# Mutating a minibinder against an Acetobacteraceae lytic transglycosylase domain

The target was a lytic transglycosylase domain-containing protein from Acetobacteraceae, possibly just one domain of it. Its binding site was mostly helical, with a loop and a few strand residues also contributing.

Target sequence: MCAQPLAIKDFGQLALKCGPNVAPITLASIAQTESGFDPFLVHDNNTKKAFNLETDAEAAELASRLISIGHSVDLGLMQINSHNLPALGLRVQDAFDPCVSIGAASIILSDTYVGVSSRRLTPC

Starting 66-residue minibinder: MSERDKRLKRIAEKIVENAAKLYEEHPELDEYGPIPFNPKDLKDPKKREEFAEFLYEYLAKIHLPR

Structure prediction before any mutation:
């Protein structure tokens, strides 16, 4: 039995709180496409299998086991890949907190946006 | 182009489609943080393509395994 997805209204409130540098519509469209707003989704890139867990603890336990055997996994609401966790200063369990997941995605979106803007502004 | 790159491009295009639908249904979601793009620009095919290319770069970072 899967945990219920976040309602769009609840996601919007979290987006304003946890990812304020990015428009909530951008974050919502990503979350809808990536996870269907499921905060406990684990996608194993090595086996191509998706797991919809009921709790953050179950999701973190499964994800940690898969990582320990060398698998690449996409974690939680925004589907942050496990290899991003060290640079973001996050533990595996943190990726299943919806606010943390939104914040992580916002950082990567902001870095991507700065990269694009810098290319346009860099003198040649 | 690799199958991973094709998949990421398809996901990026789907995100743009979903953004357009969400904007129609929930216009209040566009209030703050115009990064990366202004939702009003989704009517312009050129701006939609720019948004999709940006999302592809983001997806390549978020889903790291090459």
């Amino acid at each position: 039995m899967c945990a219920q997805p976040l309602a769009i209204k609840d996601f919007g409130q979290l987006a304003l709180k946890c990812g304020p540098n990015v428009a909530p519509i951008t974050l919502a469209s990503i979350a809808q496409t990536e996870s269907g707003f499921d905060p406990f989704l684990v996608h194993d890139n090595n086996t191509k299998k998706a797991f919809n867990l009921e709790t953050d603890a179950e999701a973190a336990e499964l994800a940690s086991r898969l990582i320990s055997i060398g698998h690449s996994v996409d974690l939680g609401l925004m589907q942050i890949n496990s290899h991003n966790l060290p640079a973001l200063g996050l533990r595996v369990q943190d990726a299943f907190d919806p606010c943390v997941s939104i914040g992580a995605a916002s950082i990567i979106l902001s870095d991507t946006y700065v990269g694009v803007s810098s290319r346009r502004l860099t003198p040649c | 182009m690799s199958e991973r790159d094709k998949r990421l491009k398809r996901i990026a295009e789907k995100i743009v489609e979903n953004a357009a639908k969400l904007y129609e249904e929930h216009p209040e979601l566009d209030e703050y943080g115009p990064i990366p793009f202004n939702p009003k620009d989704l009517k312009d095919p050129k701006k939609r393509e720019e948004f999709a290319e940006f999302l592809y770069e983001y997806l390549a970072k978020i889903h790291l395994p090459r």

All structures and binding effects here came from computation, and none should be taken as an experimental result. Each mutant was built on, and compared with, the best design so far, called the reference. Mutations always refer to the binder.

## 1. Lys61→Arg

Lys61, in binder helix 3, lay against target Ile108 and hydrogen-bonded to Thr112 and, through its backbone, Asn84. The swap was predicted to be tolerated. Arginine kept these contacts and bonded to the backbone of target Asp111, but without a net benefit the reference stayed.

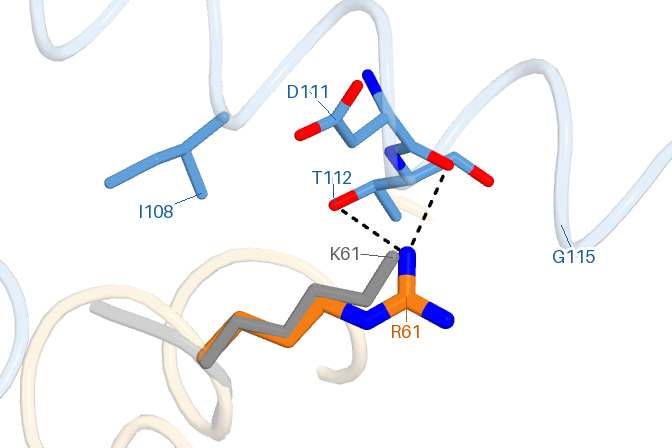
Lys61→Arg near target Ile108, Asp111 and Thr112, with the old side chain gray, the new one orange and target residues blue. In every panel, a dashed line is a polar contact in that particular model; only those that persist from model to model count as bonds in the text.

## 2. Asn18→Glu/Glu50→Gly/Tyr58→Phe/Lys61→Met

Asn18 and Lys61 hydrogen-bonded to target Thr33 and Thr112, respectively. Glu50 grazed target Arg120, and Tyr58 covered target Ile30, Ile108, Leu109 and Thr112. Together the mutations were predicted to be neutral. Both hydrogen bonds disappeared while Phe58 kept the tyrosine's packing, suggesting that this greasy patch needed no hydroxyl.

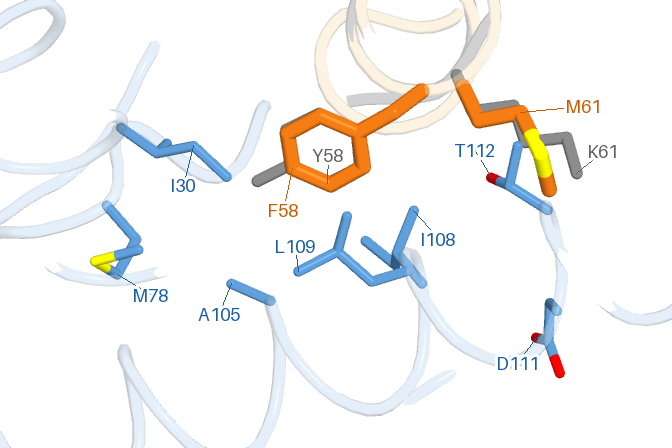
Tyr58→Phe and Lys61→Met beside target Ile30, Ile108, Leu109 and Thr112.

## 3. Ile11→Glu/Ile15→Val/Tyr32→Trp/Phe51→Val

Ile15 nestled against target Ser29, Ile30 and Thr33, and Phe51 against target Thr26, while Ile11 and Tyr32 made only glancing contact. This set was predicted to be tolerated. Val15 kept the same partners, probably by being similarly branched and nonpolar. Val51 lost contact and Glu11 approached the like-charged target Glu34, perhaps offset by new contacts from binder Phe37 and His63.

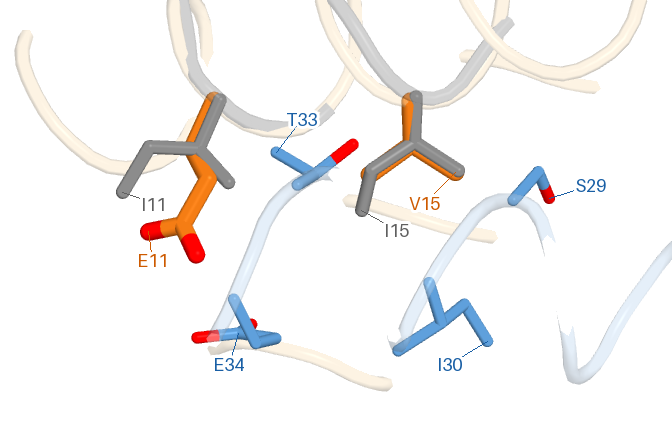
Ile15→Val and Ile11→Glu with target Ser29, Ile30, Thr33 and Glu34.

## 4. Arg7→Gln/Leu29→Ile/Tyr32→Ile/Leu59→Ile

Leu29, in the binder loop, touched target Ile8, Pro24 and Ile25 and shared a backbone hydrogen bond with Ile25. The other three hardly reached the target. The prediction was severely damaging. Ile29 lost the bond and the Pro24 contact, so branching near the backbone may have disturbed the loop, though no single mutation could be blamed.

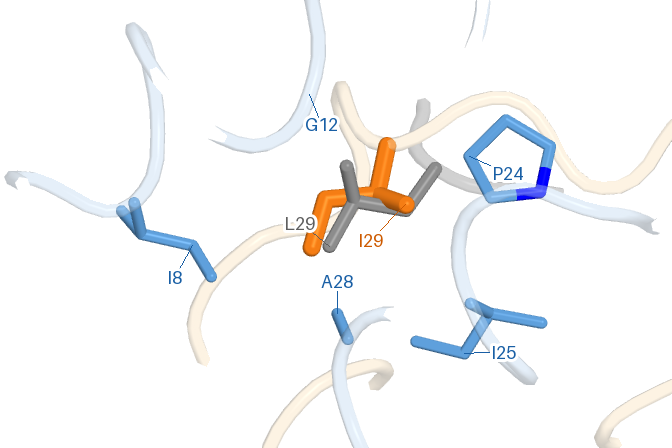
Leu29→Ile among target Ile8, Pro24 and Ile25.

## 5. Gly33→Tyr

Gly33 skimmed the target loop from Pro20 to Ala23. Tyrosine here was predicted to be strongly damaging, despite new packing against target Pro20, Val22, Ala23 and Pro24. Fitting a large ring between two closely approaching loops may have cost more than those contacts returned.

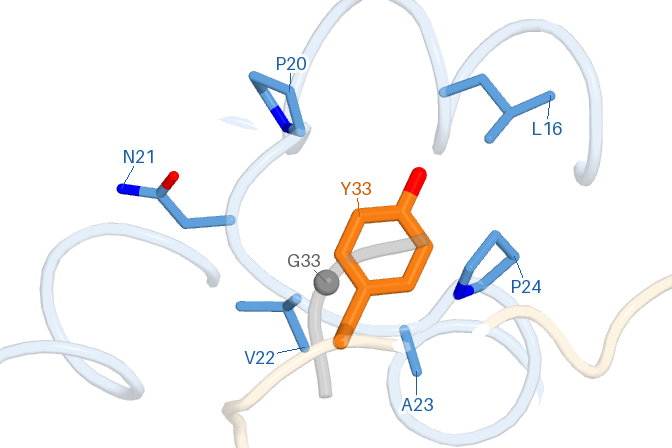
Gly33→Tyr beside target Pro20 through Pro24.

## 6. Ala19→Asn/Glu50→Pro/Phe54→Met/Leu64→Ile

Phe54 rested on target Leu109, Thr112 and Tyr113, and Leu64 on target His83 and Asn84. Ala19 and Glu50 made marginal contact. The combination was predicted to be damaging. Asn19 bonded to target Ser29, but Met54 lost target Thr112 and Ile64 lost both partners. Thinner packing or a proline straining helix 3 could have been responsible.

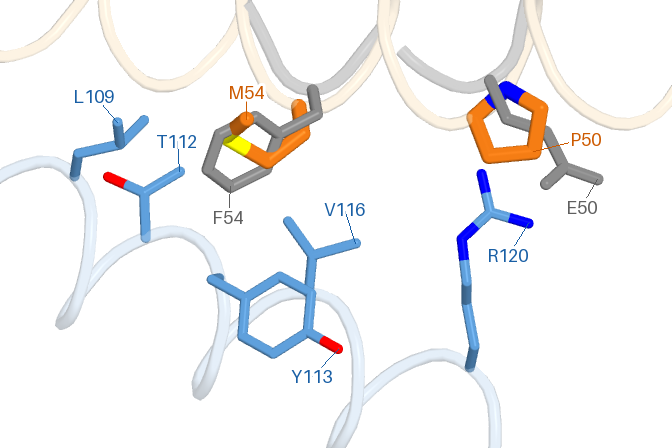
Phe54→Met and Glu50→Pro facing target Leu109, Thr112, Tyr113 and Arg120.

## 7. Phe51→Tyr

Phe51, in helix 3, leaned on target Thr26. Adding a hydroxyl was predicted to be tolerated. Tyr51 only brushed target Thr26 and Ser29, which, like the earlier valine, suggested that this contact contributed little.

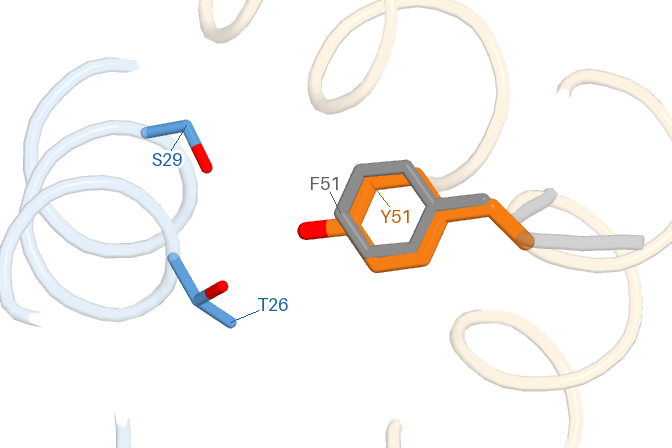
Phe51→Tyr next to target Thr26 and Ser29.

## 8. Ile15→Asn

From helix 1, Ile15 contacted target Ser29, Ile30 and Thr33. Asparagine was predicted to be damaging. It kept these neighbors and even hydrogen-bonded to Ser29, but burying an amide means stripping away its water. Given the tolerated valine, the position probably preferred a nonpolar side chain.

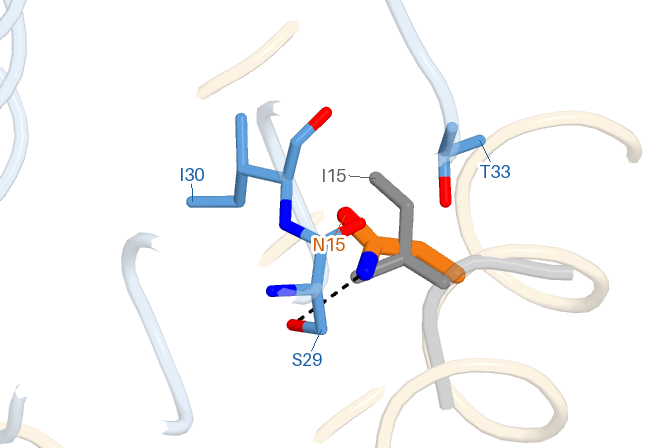
Ile15→Asn against target Ser29, Ile30 and Thr33.

## 9. Leu22→Gln/Leu29→Val/Leu59→Met/His63→Ser

Leu22 sat on target Ala28 and Ser29, and Leu29 on target Ile8, Pro24 and Ile25. Leu59 grazed target Glu34, while His63 hydrogen-bonded to target Glu34 and Asp74. This mutant was predicted to be severely damaging. It could not be placed reliably on the target, so there were no contacts to explain why.

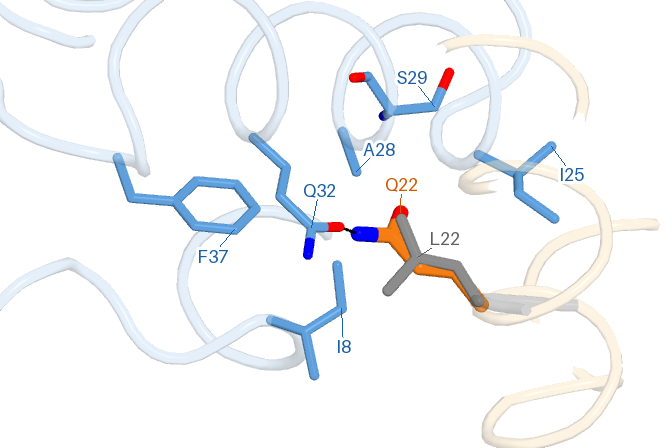
Leu22→Gln with target Ile25, Ala28, Ser29 and Gln32.

## 10. Pro65→Ser

Pro65, in the binder's tail, lightly touched target Ser72 and His83. The predicted effect was neutral. Serine hydrogen-bonded to Ser72, but such a peripheral bond probably offered little over bonding to water.

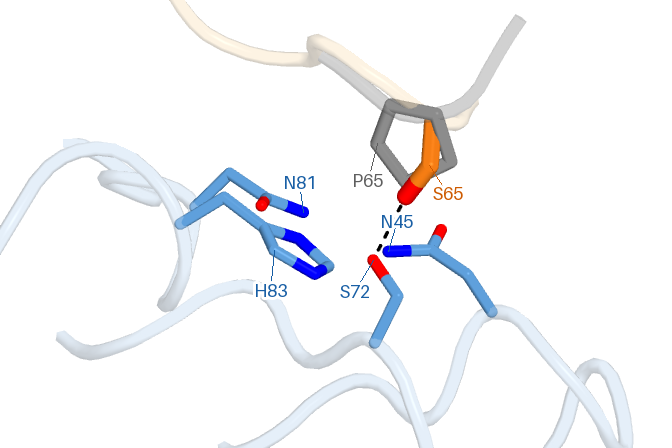
Pro65→Ser near target Ser72 and His83.

## 11. Pro36→Gly

Pro36, in the binder loop, lay against target Thr26. Glycine was predicted to be advantageous, and this mutant became the reference. Gly36 itself scarcely met Thr26, but neighboring binder Phe37 now packed there and made a backbone hydrogen bond to it. Removing the rigid proline ring plausibly let the loop settle more comfortably.

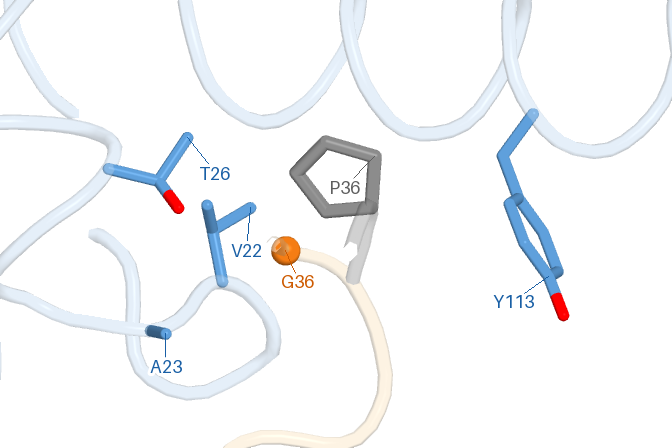
Pro36→Gly with target Val22, Ala23, Thr26 and Tyr113.

## 12. His26→Phe/Leu29→Ile/Phe54→Leu/Leu55→Arg

His26 touched target Ile8, Leu29 target Ile8 and Ile25, Phe54 the target's Leu109 patch, and Leu55 target Ile30. Changing all four was predicted to be highly damaging. Ile29 lost target Ile25, Leu54 shifted to target Tyr113 and Val116, and Arg55 brought a charge against Ile30. Several nonpolar contacts probably suffered at once.

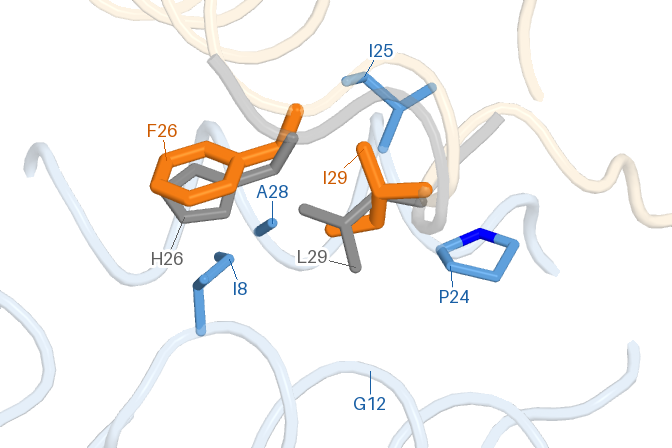
Leu29→Ile and His26→Phe around target Ile8, Pro24 and Ile25.

## 13. Ala19→Gln

Ala19 only just reached target Ile25 and Ser29. Glutamine was predicted to be tolerated. It packed against both and hydrogen-bonded to target Thr26, while binder Phe37 lost its hold on that threonine. One interaction seems to have replaced another.

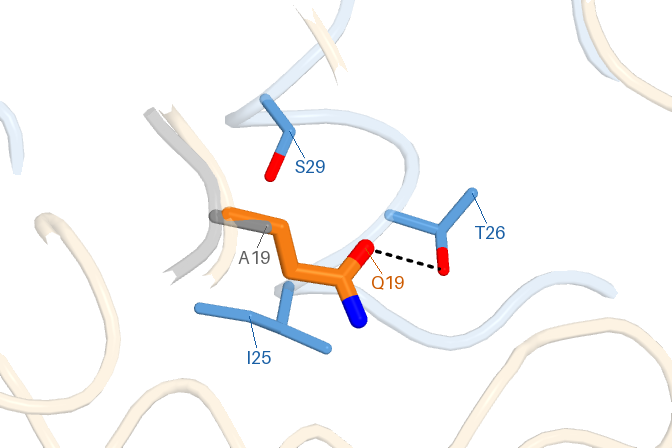
Ala19→Gln beside target Ile25, Thr26 and Ser29.

## 14. Lys14→Arg/Leu29→Lys/Leu59→Lys/His63→Tyr

Lys14 contacted target Thr33, and Leu29 target Ile8 and Ile25. Leu59 skimmed target Glu34, and His63 bonded to target Glu34, Asp74 and Asn81. The prediction came out strongly damaging. Arg14 kept its partner and Lys59 formed a salt bridge with Glu34, but Lys29 disengaged and Tyr63 lost the histidine's hydrogen bonds. Either loss might have outweighed the new charge pair.

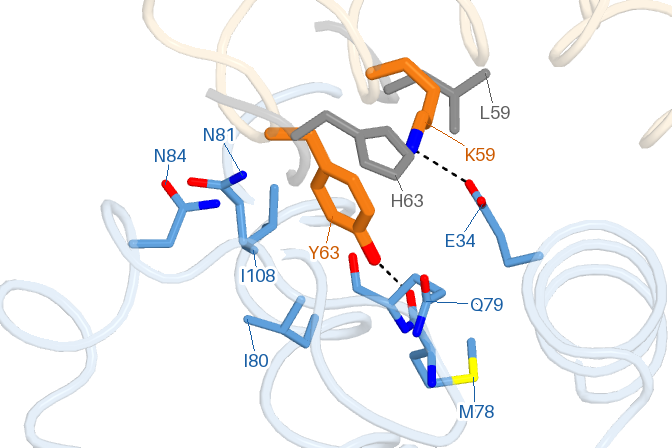
His63→Tyr and Leu59→Lys near target Glu34, Asn81 and Asn84.

## 15. Glu31→Ile

Loop residue Glu31 rested on target Pro24. Its replacement was predicted to be advantageous and joined Gly36 in the reference. Ile31 kept Pro24 and reached target Leu16, a nonpolar pair that probably suited hydrocarbon better than carboxylate. Binder Leu22 and Tyr23 also gained packing on target Ile25, although binder Leu29 lost its backbone bond there.

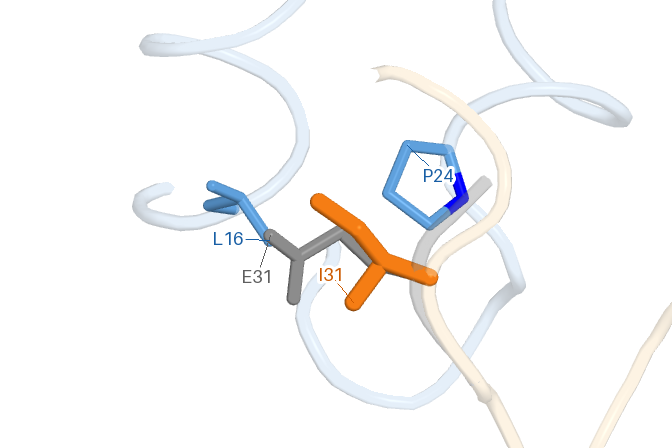
Glu31→Ile against target Leu16 and Pro24.

## 16. Ile11→Lys/Gly33→Ala/Glu57→Arg/Pro65→Gly

Ile11 grazed target Thr33, and Gly33 the target loop. Glu57 formed a salt bridge with target Arg119, and Pro65 had no lasting contact. The set was predicted to be advantageous, and all four mutations entered the reference.

Lys11 paired with target Glu34, and Ala33 fitted against target Val22 and Ala23, apparently small enough where tyrosine had not been. Gly65 made only light contact, and Arg57 faced the like-charged target Arg119. The gains presumably outweighed that repulsion, but no mutation was tested alone.

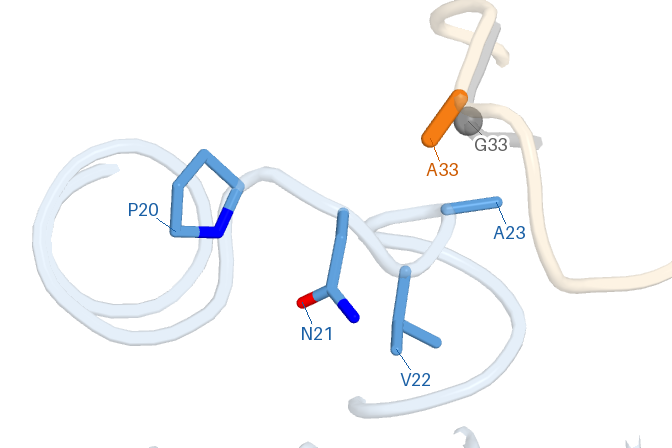
Gly33→Ala beside target Pro20, Asn21, Val22 and Ala23.

## 17. Ala19→Met/Leu29→Glu/Phe37→Arg/Leu64→Met

Leu29 engaged target Ile8 and Ile25, and Phe37 target Ile25 and Thr26, each with a backbone hydrogen bond. Ala19 made slight contact and Leu64 none that persisted. These mutations were predicted to be tolerated, leaving the reference unchanged. Glu29 retained only its Ile25 packing and Arg37 largely let go. Met19 spread over target Ile25, Thr26 and Ser29, possibly compensating.

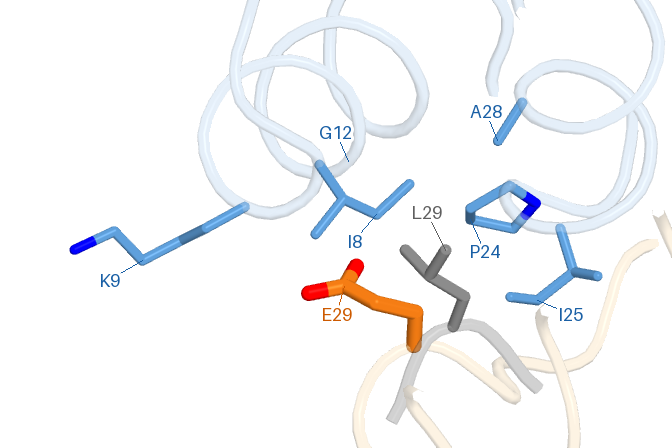
Leu29→Glu near target Ile8, Lys9 and Ile25.

## 18. Ile15→Leu/Asn18→Gln/Leu29→Phe/Phe37→His

Ile15 and Asn18 held the target helix around Thr33, while Leu29 and Phe37 flanked target Ile25. Replacing them was predicted to be severely damaging. Phe29 added contacts with target Gly12 and Ala28 but lost its backbone bond, Gln18 and His37 nearly detached, and Leu15 traded packing on target Ser29 for a backbone bond. Binder Leu55 also left target Ile30, suggesting a broadly disturbed fit.

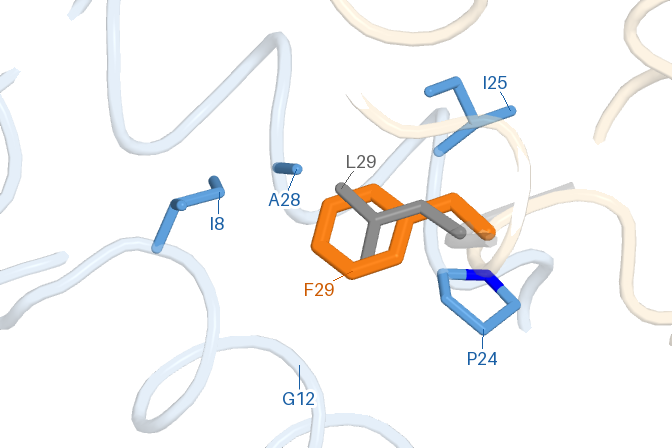
Leu29→Phe among target Ile8, Gly12, Ile25 and Ala28.

## 19. Ala52→Val

Ala52, in helix 3, had no consistent contact with the target. Valine was predicted to be neutral and was not kept. It made no steady contact either, which likely explains the indifference.

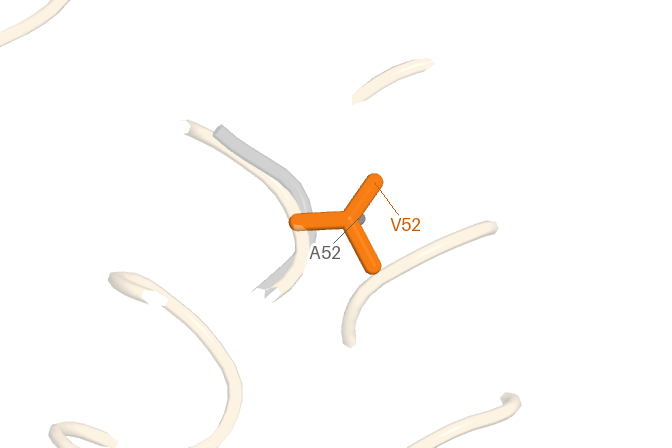
Ala52→Val, with no target residue close enough to draw.

## What the predictions favored

The best design was mutant 16, carrying Ile11→Lys/Glu31→Ile/Gly33→Ala/Pro36→Gly/Glu57→Arg/Pro65→Gly. It was predicted to be far better than the start, with a confidently modelled interface.

Final sequence: MSERDKRLKRKAEKIVENAAKLYEEHPELDIYAPIGFNPKDLKDPKKREEFAEFLYRYLAKIHLGR

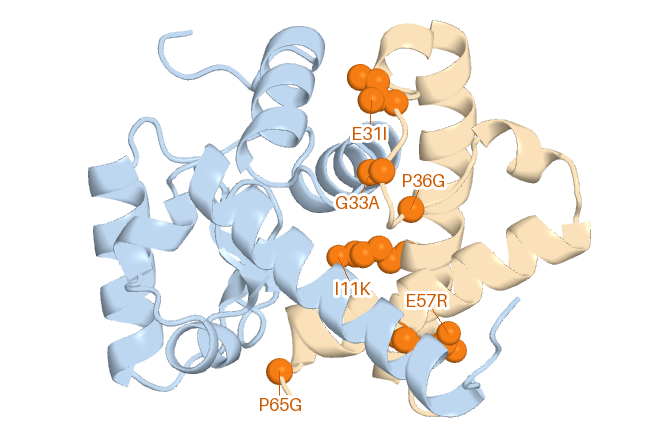
The final complex, with the target pale blue, the binder pale orange and side chains that differ from the start as orange spheres.

The predictions favored a nonpolar center, with binder Ile15, Leu55 and Tyr58 on target Ile30, and binder Phe54, Tyr58 and Ile62 along the target helix bearing Ile108 and Leu109. Valine at 15 and phenylalanine at 58 were acceptable in combinations. Beside this center, the best design met target Glu34 with binder Lys11 and His63, the histidine also bonding to target Asp74.

The clearest gains lay in the binder loop: a hydrophobic residue at 31 for target Leu16 and Pro24, and glycine in place of proline at 36. Position 33 appeared to need a small side chain.

The predictions argued against a bulky ring at binder position 33 and a polar amide at 15. Replacing binder Phe54, His63 or Leu29 also looked risky, although that evidence came only from combined mutations and one Glu29 mutant was tolerated. Extra hydrogen bonds or salt bridges were not enough by themselves, and were best avoided when they came at the expense of nonpolar fit.